Scientist: The target is an IS4 family transposase from Streptomycetaceae: MRPRTPYPSDLSDARWELIRPTLETWRRDRAGIRRPTHDLRVLMDAILYVDRTGIPWRYLPHDFPPWQSVYGYFAHWQTDGVLDRLTGLLGSREPSHGPSHSKR
The starting antibody Fv, numbered sequentially along each chain, is: VH: EVQLVQSGAEVKKPGDSLKISCKGSGYSFEDSRIGWVRQKPGKGLEWMGIIYPDTSVARYSPSSLGQVSISVDKSISTAYLQWSSLKASDTAMYYCARAWRLGIFRLGERVLDYWGQGTLVTVSS VL: QSVLTQPPSVSAAPGQKVTISCSGSNSNIGFYRVSWYQQLPETAPKLLIYENNKRPSGIPDRFSGSKSGTSATLGITGLQTGDEADYYCGTADRSIELGVFGTGTKVTVL

In silico complex, binder last:
């Protein structure tokens, strides 16, 4: 069950469905090493909350999983290139130093 | 066009207070973070901190924590760097820069894609 | 305080290639992506390379970047007098969750 008052940083259902297969594949490939104890969508929402708000990890609100667990998933996903793949699925914006223009 | 325009050069004495500004335009100010970078005379670039305009949360480098205050006024798209008591060692060029997030899942990256012109702060007796 | 080490200077004749190293650790370059900045004399820095090896629009392809392990490299081919500048690598660091810069490298065109 998701929190009754979602945070502005939470994934929309549409964005979740785009990234869900990549995260589920990652979890499946890691199942023999680590048993999942947390909802992947909730973990991602927690990471996005920290990214949006700029708080230290240890200040993560109590309605998210423990911050140590959230940080652990963040570090694994960063190291495994998972976060890069998710950015590709949802689109990224390129910086520019010439005349301004948007490619996306 | 994205622009970051900083307040003008300052000549101060030790013990003076100072607040310098960085006004952003040409983009959604709340959607990007503002970094502050110091460059002492003849030296390299040094991160001071970053502010998240949406929440007004600031994060500081270890050398800047407790030494300066970073703040924002979203209503005028302006970030600030502030000292309560300047020291001679605060003499430096101070840049603000847009900390661009390349995508929703590129957490922790600090790409500075647009820079202000700099504010020279000189602190001397 | 800088945690990324660069050579203080490099030099070459016009038309030649220079490379600039940037040495870090597992907490920074080994974990986060690397960017490079050019600072021409008396000017603000400019983004030159992002995401290890990507060029923003308007940066010529004679500037290139790469990363391996805990080190990154900027390459400049076809060296021109207009390339005389200080060059900084930059990334984030897990221990402080903030940006860090390299010590800077002055490029001289002979």
């Amino acid at each position: 069950m998701r929190p009754r008052t979602p945070y502005p940083s939470d994934l929309s259902d549409a964005r979740w469905e785009l990234i869900r297969p990549t995260l589920e594949t990652w979890r499946r490939d890691r199942a023999g090493i680590r048993r999942p104890t947390h909802d992947l969508r909730v973990l991602m929402d927690a990471i996005l909350y920290v990214d949006r708000t700029g708080i230290p990890w240890r200040y993560l609100p109590h309605d998210f999983p423990p911050w140590q667990s959230v940080y652990g998933y963040f570090a694994h996903w960063q190291t495994d290139g998972v976060l890069d793949r998710l950015t590709g699925l949802l689109g990224s914006r390129e910086p520019s130093h010439g005349p301004s223009h948007s490619k996306r | 066009e994205v622009q970051l325009v900083q307040s003008g050069a300052e000549v101060k004495k030790p013990g003076d207070s100072l607040k310098i500004s960085c006004k952003g335009s040409g983009y959604s100010f709340e959607d990007s973070r503002i970094g502050w970078v110091r460059q002492k005379p003849g030296k390299g670039l040094e991160w001071m901190g970053i502010i998240y305009p949406d929440t007004s949360v600031a994060r500081y480098s270890p050398s800047s924590l407790g030494q300066v205050s970073i703040s924002v006024d979203k209503s005028i798209s302006t970030a600030y760097l502030q000292w309560s008591s300047l020291k001679a060692s605060d003499t430096a060029m101070y840049y603000c820069a847009r900390a661009w997030r390349l995508g929703i899942f590129r957490l922790g990256e600090r790409v500075l894609d647009y820079w202000g012109q700099g504010t020279l702060v000189t602190v001397s007796s | 305080q800088s945690v990324l080490t660069q050579p203080p200077s490099v030099s070459a004749a016009p038309g030649q290639k220079v490379t600039i190293s940037c040495s870090g650790s597992n907490s920074n370059i080994g974990f986060y992506r690397v960017s490079w900045y050019q600072q021409l004399p008396e000017t603000a820095p400019k983004l030159l390379i992002y995401e290890n090896n990507k060029r923003p629009s308007g940066i010529p392809d004679r500037f290139s970047g790469s990363k391996s392990g805990t080190s990154a490299t900027l390459g400049i081919t076809g060296l021109q007098t207009g390339d005389e500048a200080d060059y900084y690598c930059g990334t984030a660091d897990r221990s402080i969750e903030l940006g860090v810069f390299g010590t800077g490298t002055k490029v001289t065109v002979l």

Colleague: Every structure and binding outcome here is a computational prediction, not a measurement.

Scientist: Do H:I104->Y, H:L107->I, L:R33->K and L:A92->G together make a weaker binder?

Colleague: No, a stronger one is predicted, and it becomes the incumbent. In CDR-H3, H:Y104 trades target L48 for L90 and R15, hydrogen-bonding to the arginine. H:I107 keeps target D51 and F74 and adds I47, V50 and W57. L:K33 preserves the salt bridge to target D84, while L:92 makes no lasting contact either way. Broader hydrophobic packing may help, but no single mutation can claim the gain.

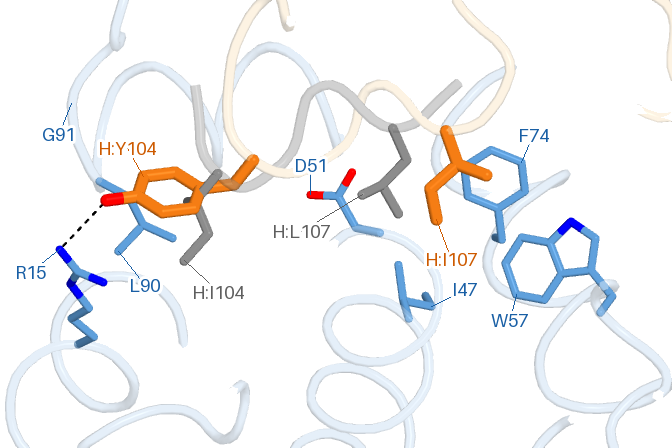
H:L107->I and H:I104->Y near target R15, I47, W57, F74 and L90, with old side chains gray, new ones orange and target residues blue. In every panel, a dashed line is a polar contact in that particular model; only those that persist from model to model count as bonds in the text.

Scientist: Would reverting with H:I107->L count as affinity maturation?

Colleague: No, predicted affinity stays about flat, so H:I107 remains. Leucine reaches the same target residues, although H:W100 loses target E94. This largely hydrophobic patch seems to accept either isomer.

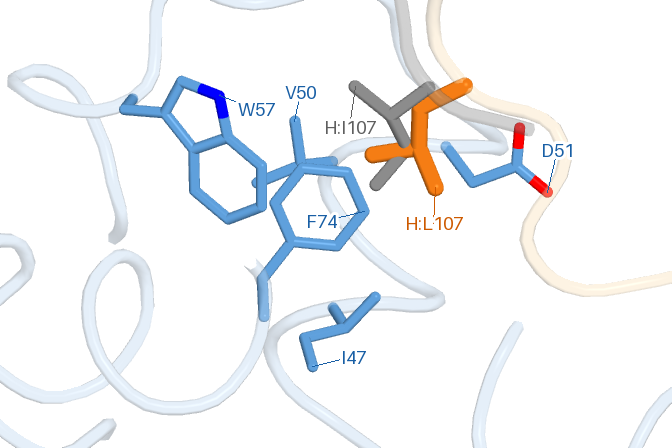
H:I107->L beside target I47, V50, D51, W57 and F74.

Scientist: Can a variant with H:Y52->G, H:G103->S, H:Y104->Q and H:F105->Y out-bind the incumbent?

Colleague: No, it falls far short in the predictions. Removing the H:52 ring loses target T53 and G54, and H:Q104 exchanges target R15 and L90 for L48 and R93. H:S103 gains a hydrogen bond to target T87. H:Y105 stays among target M44, L48, L83, L86 and L90, where its hydroxyl may be costly to bury, though the causes cannot be separated.

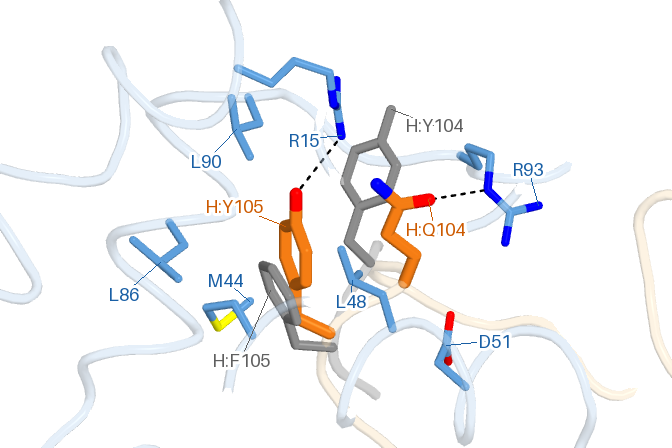
H:F105->Y and H:Y104->Q with target R15, M44, L48, L86, L90 and R93.

Scientist: Any binding penalty from H:Y52->V with H:W100->Y?

Colleague: None; the prediction is a bonus, and both mutations carry forward. In CDR-H2, H:V52 only grazes target T53 and G54, where tyrosine packs. H:Y100 keeps the tryptophan's contacts with target G98 and P99 but drops E94, and H:R59 loses a hydrogen bond to the target backbone. These thinner contacts don't explain the gain.

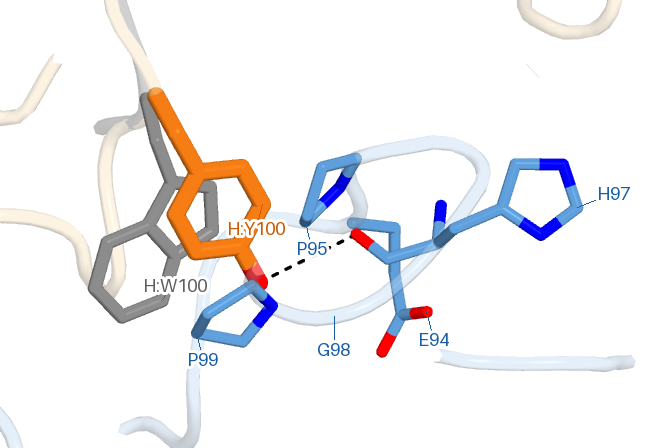
H:W100->Y beside target E94, G98 and P99.

Scientist: Which way does binding move with H:L102->G?

Colleague: Upward in the model, making this the incumbent. Leucine just brushes target R93, and glycine has no persistent contact. Perhaps glycine's backbone freedom lets CDR-H3 settle more comfortably.

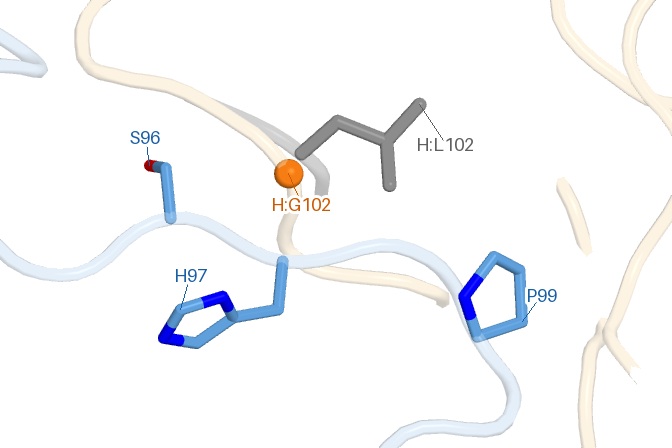
H:L102->G near target S96, H97 and P99.

Scientist: Do H:V57->Y, H:F105->N, L:F31->N and L:R94->L weaken binding?

Colleague: Yes, it is predicted to be far weaker, with no reliable placement on the target, so the new contacts are unknown. In the incumbent, H:V57 meets target G54 and I55, H:F105 occupies the methionine and leucine cluster, L:F31 lies against target F74, A75 and Q78, and L:R94 hydrogen-bonds to target Y71. Replacing both phenylalanines with small polar residues is a plausible cause.

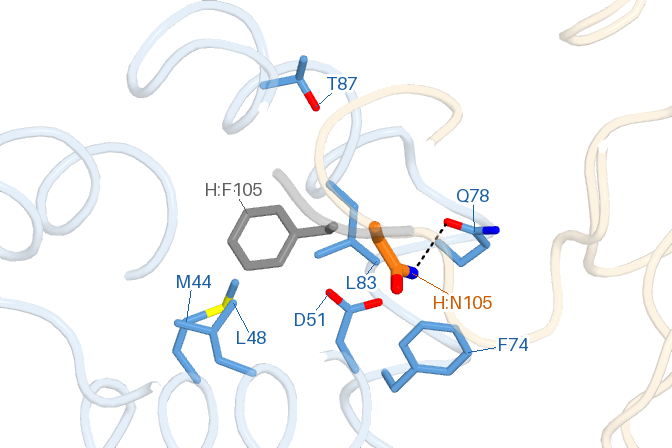
H:F105->N with target M44, L48, F74 and L83.

Scientist: Would L:F31->S alone be an affinity-maturing change?

Colleague: No, it erodes predicted affinity. Serine merely skims target Q78, losing the ring's packing and the backbone hydrogen bond. L:Y32 picks up target Q78, but H:F105 loses target L90. This CDR-L1 position appears to need a large side chain against the target helix.

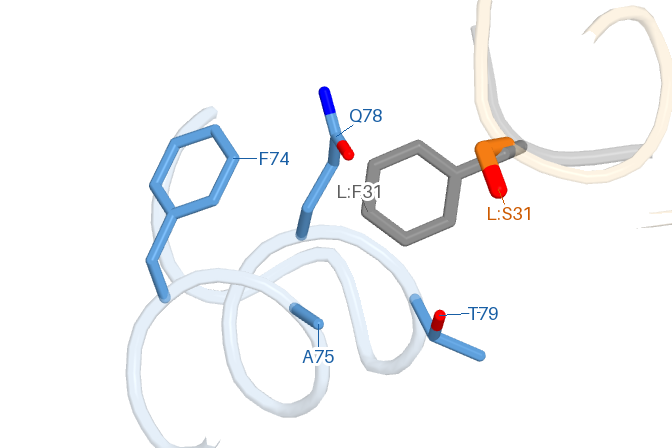
L:F31->S beside target F74, A75 and Q78.

Scientist: Can the H:Y100->E variant beat the incumbent?

Colleague: No, it is predicted to fall short. Glutamate leaves target G98 and P99 for a glancing contact with R93. The binder shifts, bringing H:V52 onto target T53 and H:Y104 onto target R93. The acid forms no salt bridge, so it may pay for shedding water with little return.

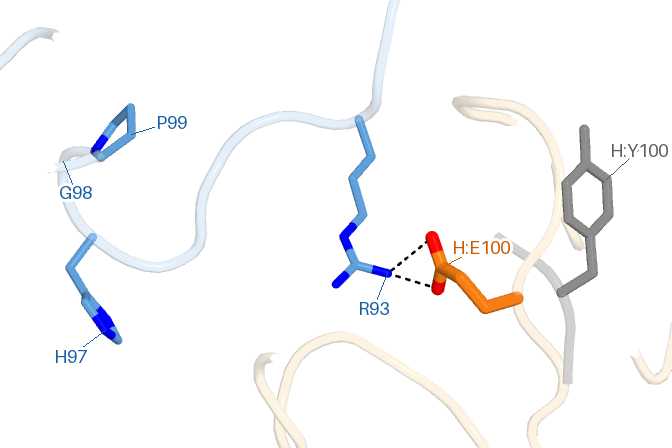
H:Y100->E near target R93, G98 and P99.

Scientist: Is there a binding penalty for H:I107->K?

Colleague: Yes, a penalty is predicted. Lysine abandons isoleucine's patch around target I47, V50, W57 and F74 and forms a salt bridge with target D84. The pose moves, putting H:R101 near the like-charged target R93. The ion pair apparently cannot repay the lost hydrophobic packing.

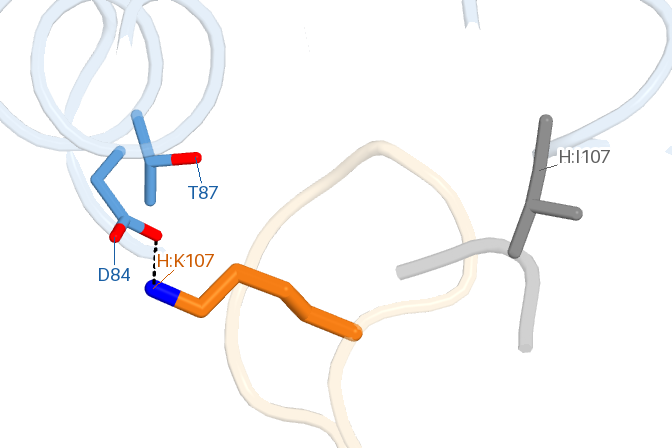
H:I107->K with target D84 and T87, the old binder overlaid on the new pose.

Scientist: In which direction do H:G103->N and H:F105->P take binding?

Colleague: Downward: modelled binding deteriorates. Where glycine hardly reaches target T87, H:N103 meets T87, G91 and S92 and hydrogen-bonds to the S92 backbone. H:P105 retains only target L83 from phenylalanine's cluster, adding I47 and D51 as the binder repositions. Vacating that cluster probably costs more than the new contacts return, though proline may also reshape the loop.

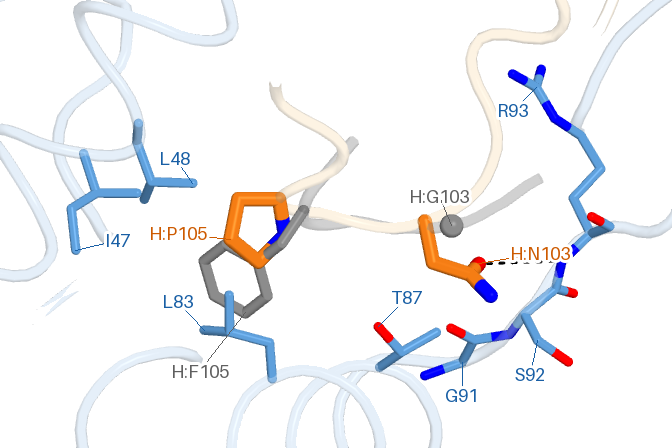
H:F105->P and H:G103->N with target I47, L83, T87, G91 and S92.

Scientist: Do H:G102->Q, H:Y104->G, H:F105->N and L:S57->H make a weaker binder?

Colleague: Yes, far weaker by prediction. H:G104 gives up target R15, L48 and L90, and H:N105 holds only target L48. H:Q102, like glycine, finds no stable partner. L:H57 firms up serine's faint contact with target S100, and H:R110 gains a salt bridge to target D51. Losing the adjacent aromatic rings likely outweighs both gains.

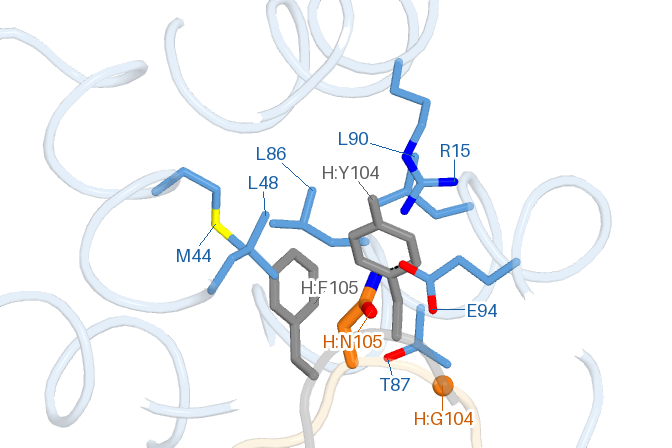
H:F105->N and H:Y104->G with target R15, M44, L48, L86 and L90.

Scientist: Would H:Y100->W, H:Y104->I, H:I107->L and L:K33->R, all starting residues, mature affinity?

Colleague: No, computed affinity erodes. H:W100 fails to hold target G98 and P99, and H:I104 keeps target L48 and L90 but misses R15. H:L107 and L:R33 match the incumbent's contacts, which points toward the two tyrosines without isolating either.

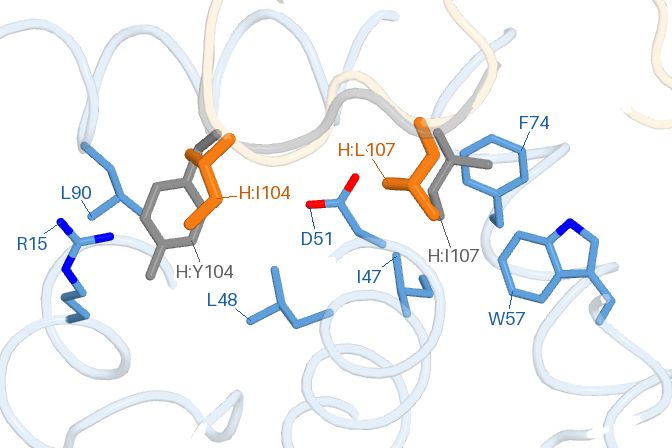
H:I107->L and H:Y104->I with target R15, I47, L48, W57, F74 and L90.

Scientist: Can the H:Y100->K variant out-bind the incumbent?

Colleague: No, the prediction is roughly a tie, so tyrosine stays. Lysine lets go of target G98 and P99 and the pose shifts: H:Y104 gains target T87, while H:F105 loses target L90 and H:I107 loses target I47. The ring therefore seems dispensable, and glutamate's penalty may reflect its negative charge more than lost packing.

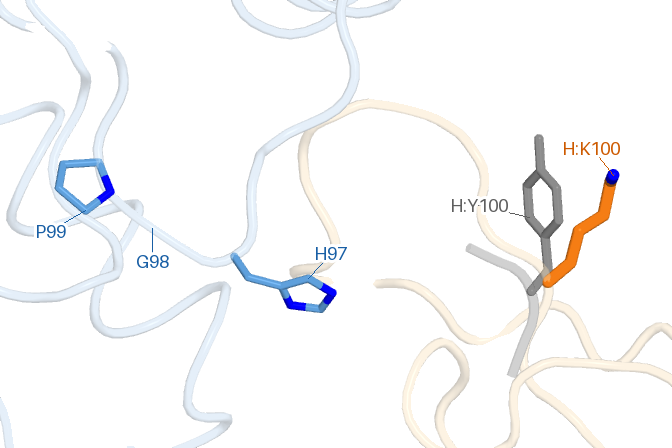
H:Y100->K near target H97, G98 and P99.

Scientist: Any binding cost to H:R106->Y?

Colleague: None is predicted, and no real bonus, so the incumbent stands. Arginine only skirts target D51 and T87, whereas H:Y106 hydrogen-bonds to D51 through its backbone. H:F105 gains target D51 but loses L90, H:I107 loses target I47, and H:R101 presses against the like-charged target R93. Gains and losses may cancel.

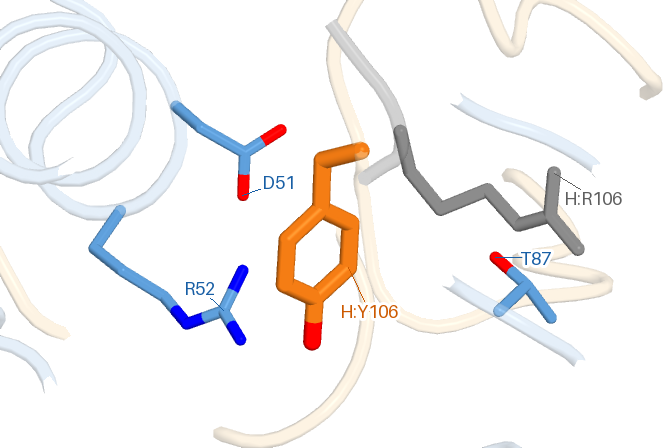
H:R106->Y beside target D51, R52 and T87.

Scientist: Which way does binding go with H:R110->D and L:Y32->F?

Colleague: Essentially neither way in the model, and neither mutation is kept. H:110 has no lasting contact with either charge, and L:32 goes from brushing target F74 and Q78 to brushing Q78 alone. Despite small changes elsewhere, including a hydrogen bond from H:E109 to target Q78, both positions look peripheral.

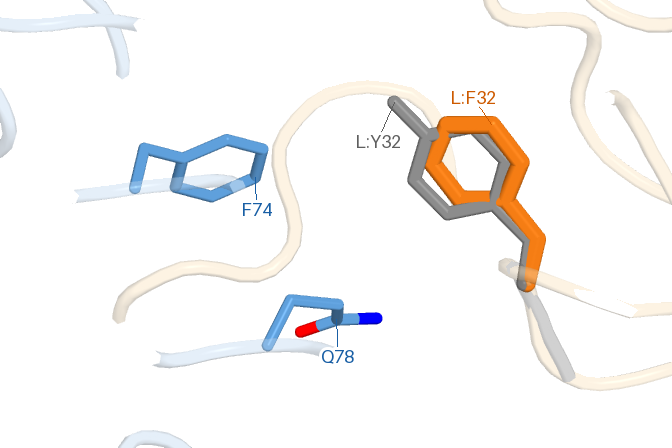
L:Y32->F near target F74 and Q78.

Scientist: Which design comes out best overall?

Colleague: The one carrying H:Y52->V, H:W100->Y, H:L102->G, H:I104->Y, H:L107->I, L:R33->K and L:A92->G. It is predicted to bind far better than the start, with moderate confidence in the interface: VH: EVQLVQSGAEVKKPGDSLKISCKGSGYSFEDSRIGWVRQKPGKGLEWMGIIVPDTSVARYSPSSLGQVSISVDKSISTAYLQWSSLKASDTAMYYCARAYRGGYFRIGERVLDYWGQGTLVTVSS VL: QSVLTQPPSVSAAPGQKVTISCSGSNSNIGFYKVSWYQQLPETAPKLLIYENNKRPSGIPDRFSGSKSGTSATLGITGLQTGDEADYYCGTGDRSIELGVFGTGTKVTVL

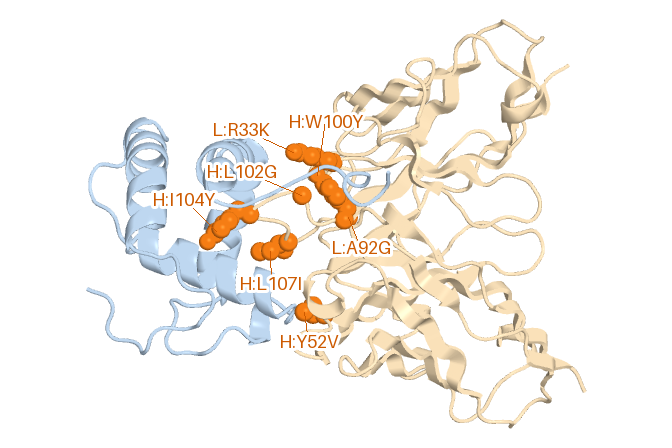
The whole final complex, target pale blue and binder pale orange, with side chains that differ from the start as orange spheres.

Scientist: So what does this target want from a binder?

Colleague: The predictions favor hydrophobic side chains against its helices. That means isoleucine or leucine at H:107 for target I47, V50, W57 and F74, and phenylalanine at L:31 for target F74, A75 and Q78. They also favor H:F105 in the target's M44, L48, L83, L86 and L90 cluster and H:Y104 beside target R15, although those positions change only alongside others. Glycine is preferred to leucine at H:102, and H:100 accepts tyrosine or lysine.

The best model also keeps polar contacts: H:D54 with target R52, L:K33 with target D84, L:R94 with target Y71, and H:R33 and H:T55 with the target backbone, though their individual worth is untested. The predictions argue against glutamate at H:100, lysine at H:107 and small or polar replacements for the packed aromatics at H:104, H:105 and L:31, even when a new hydrogen bond or salt bridge appears.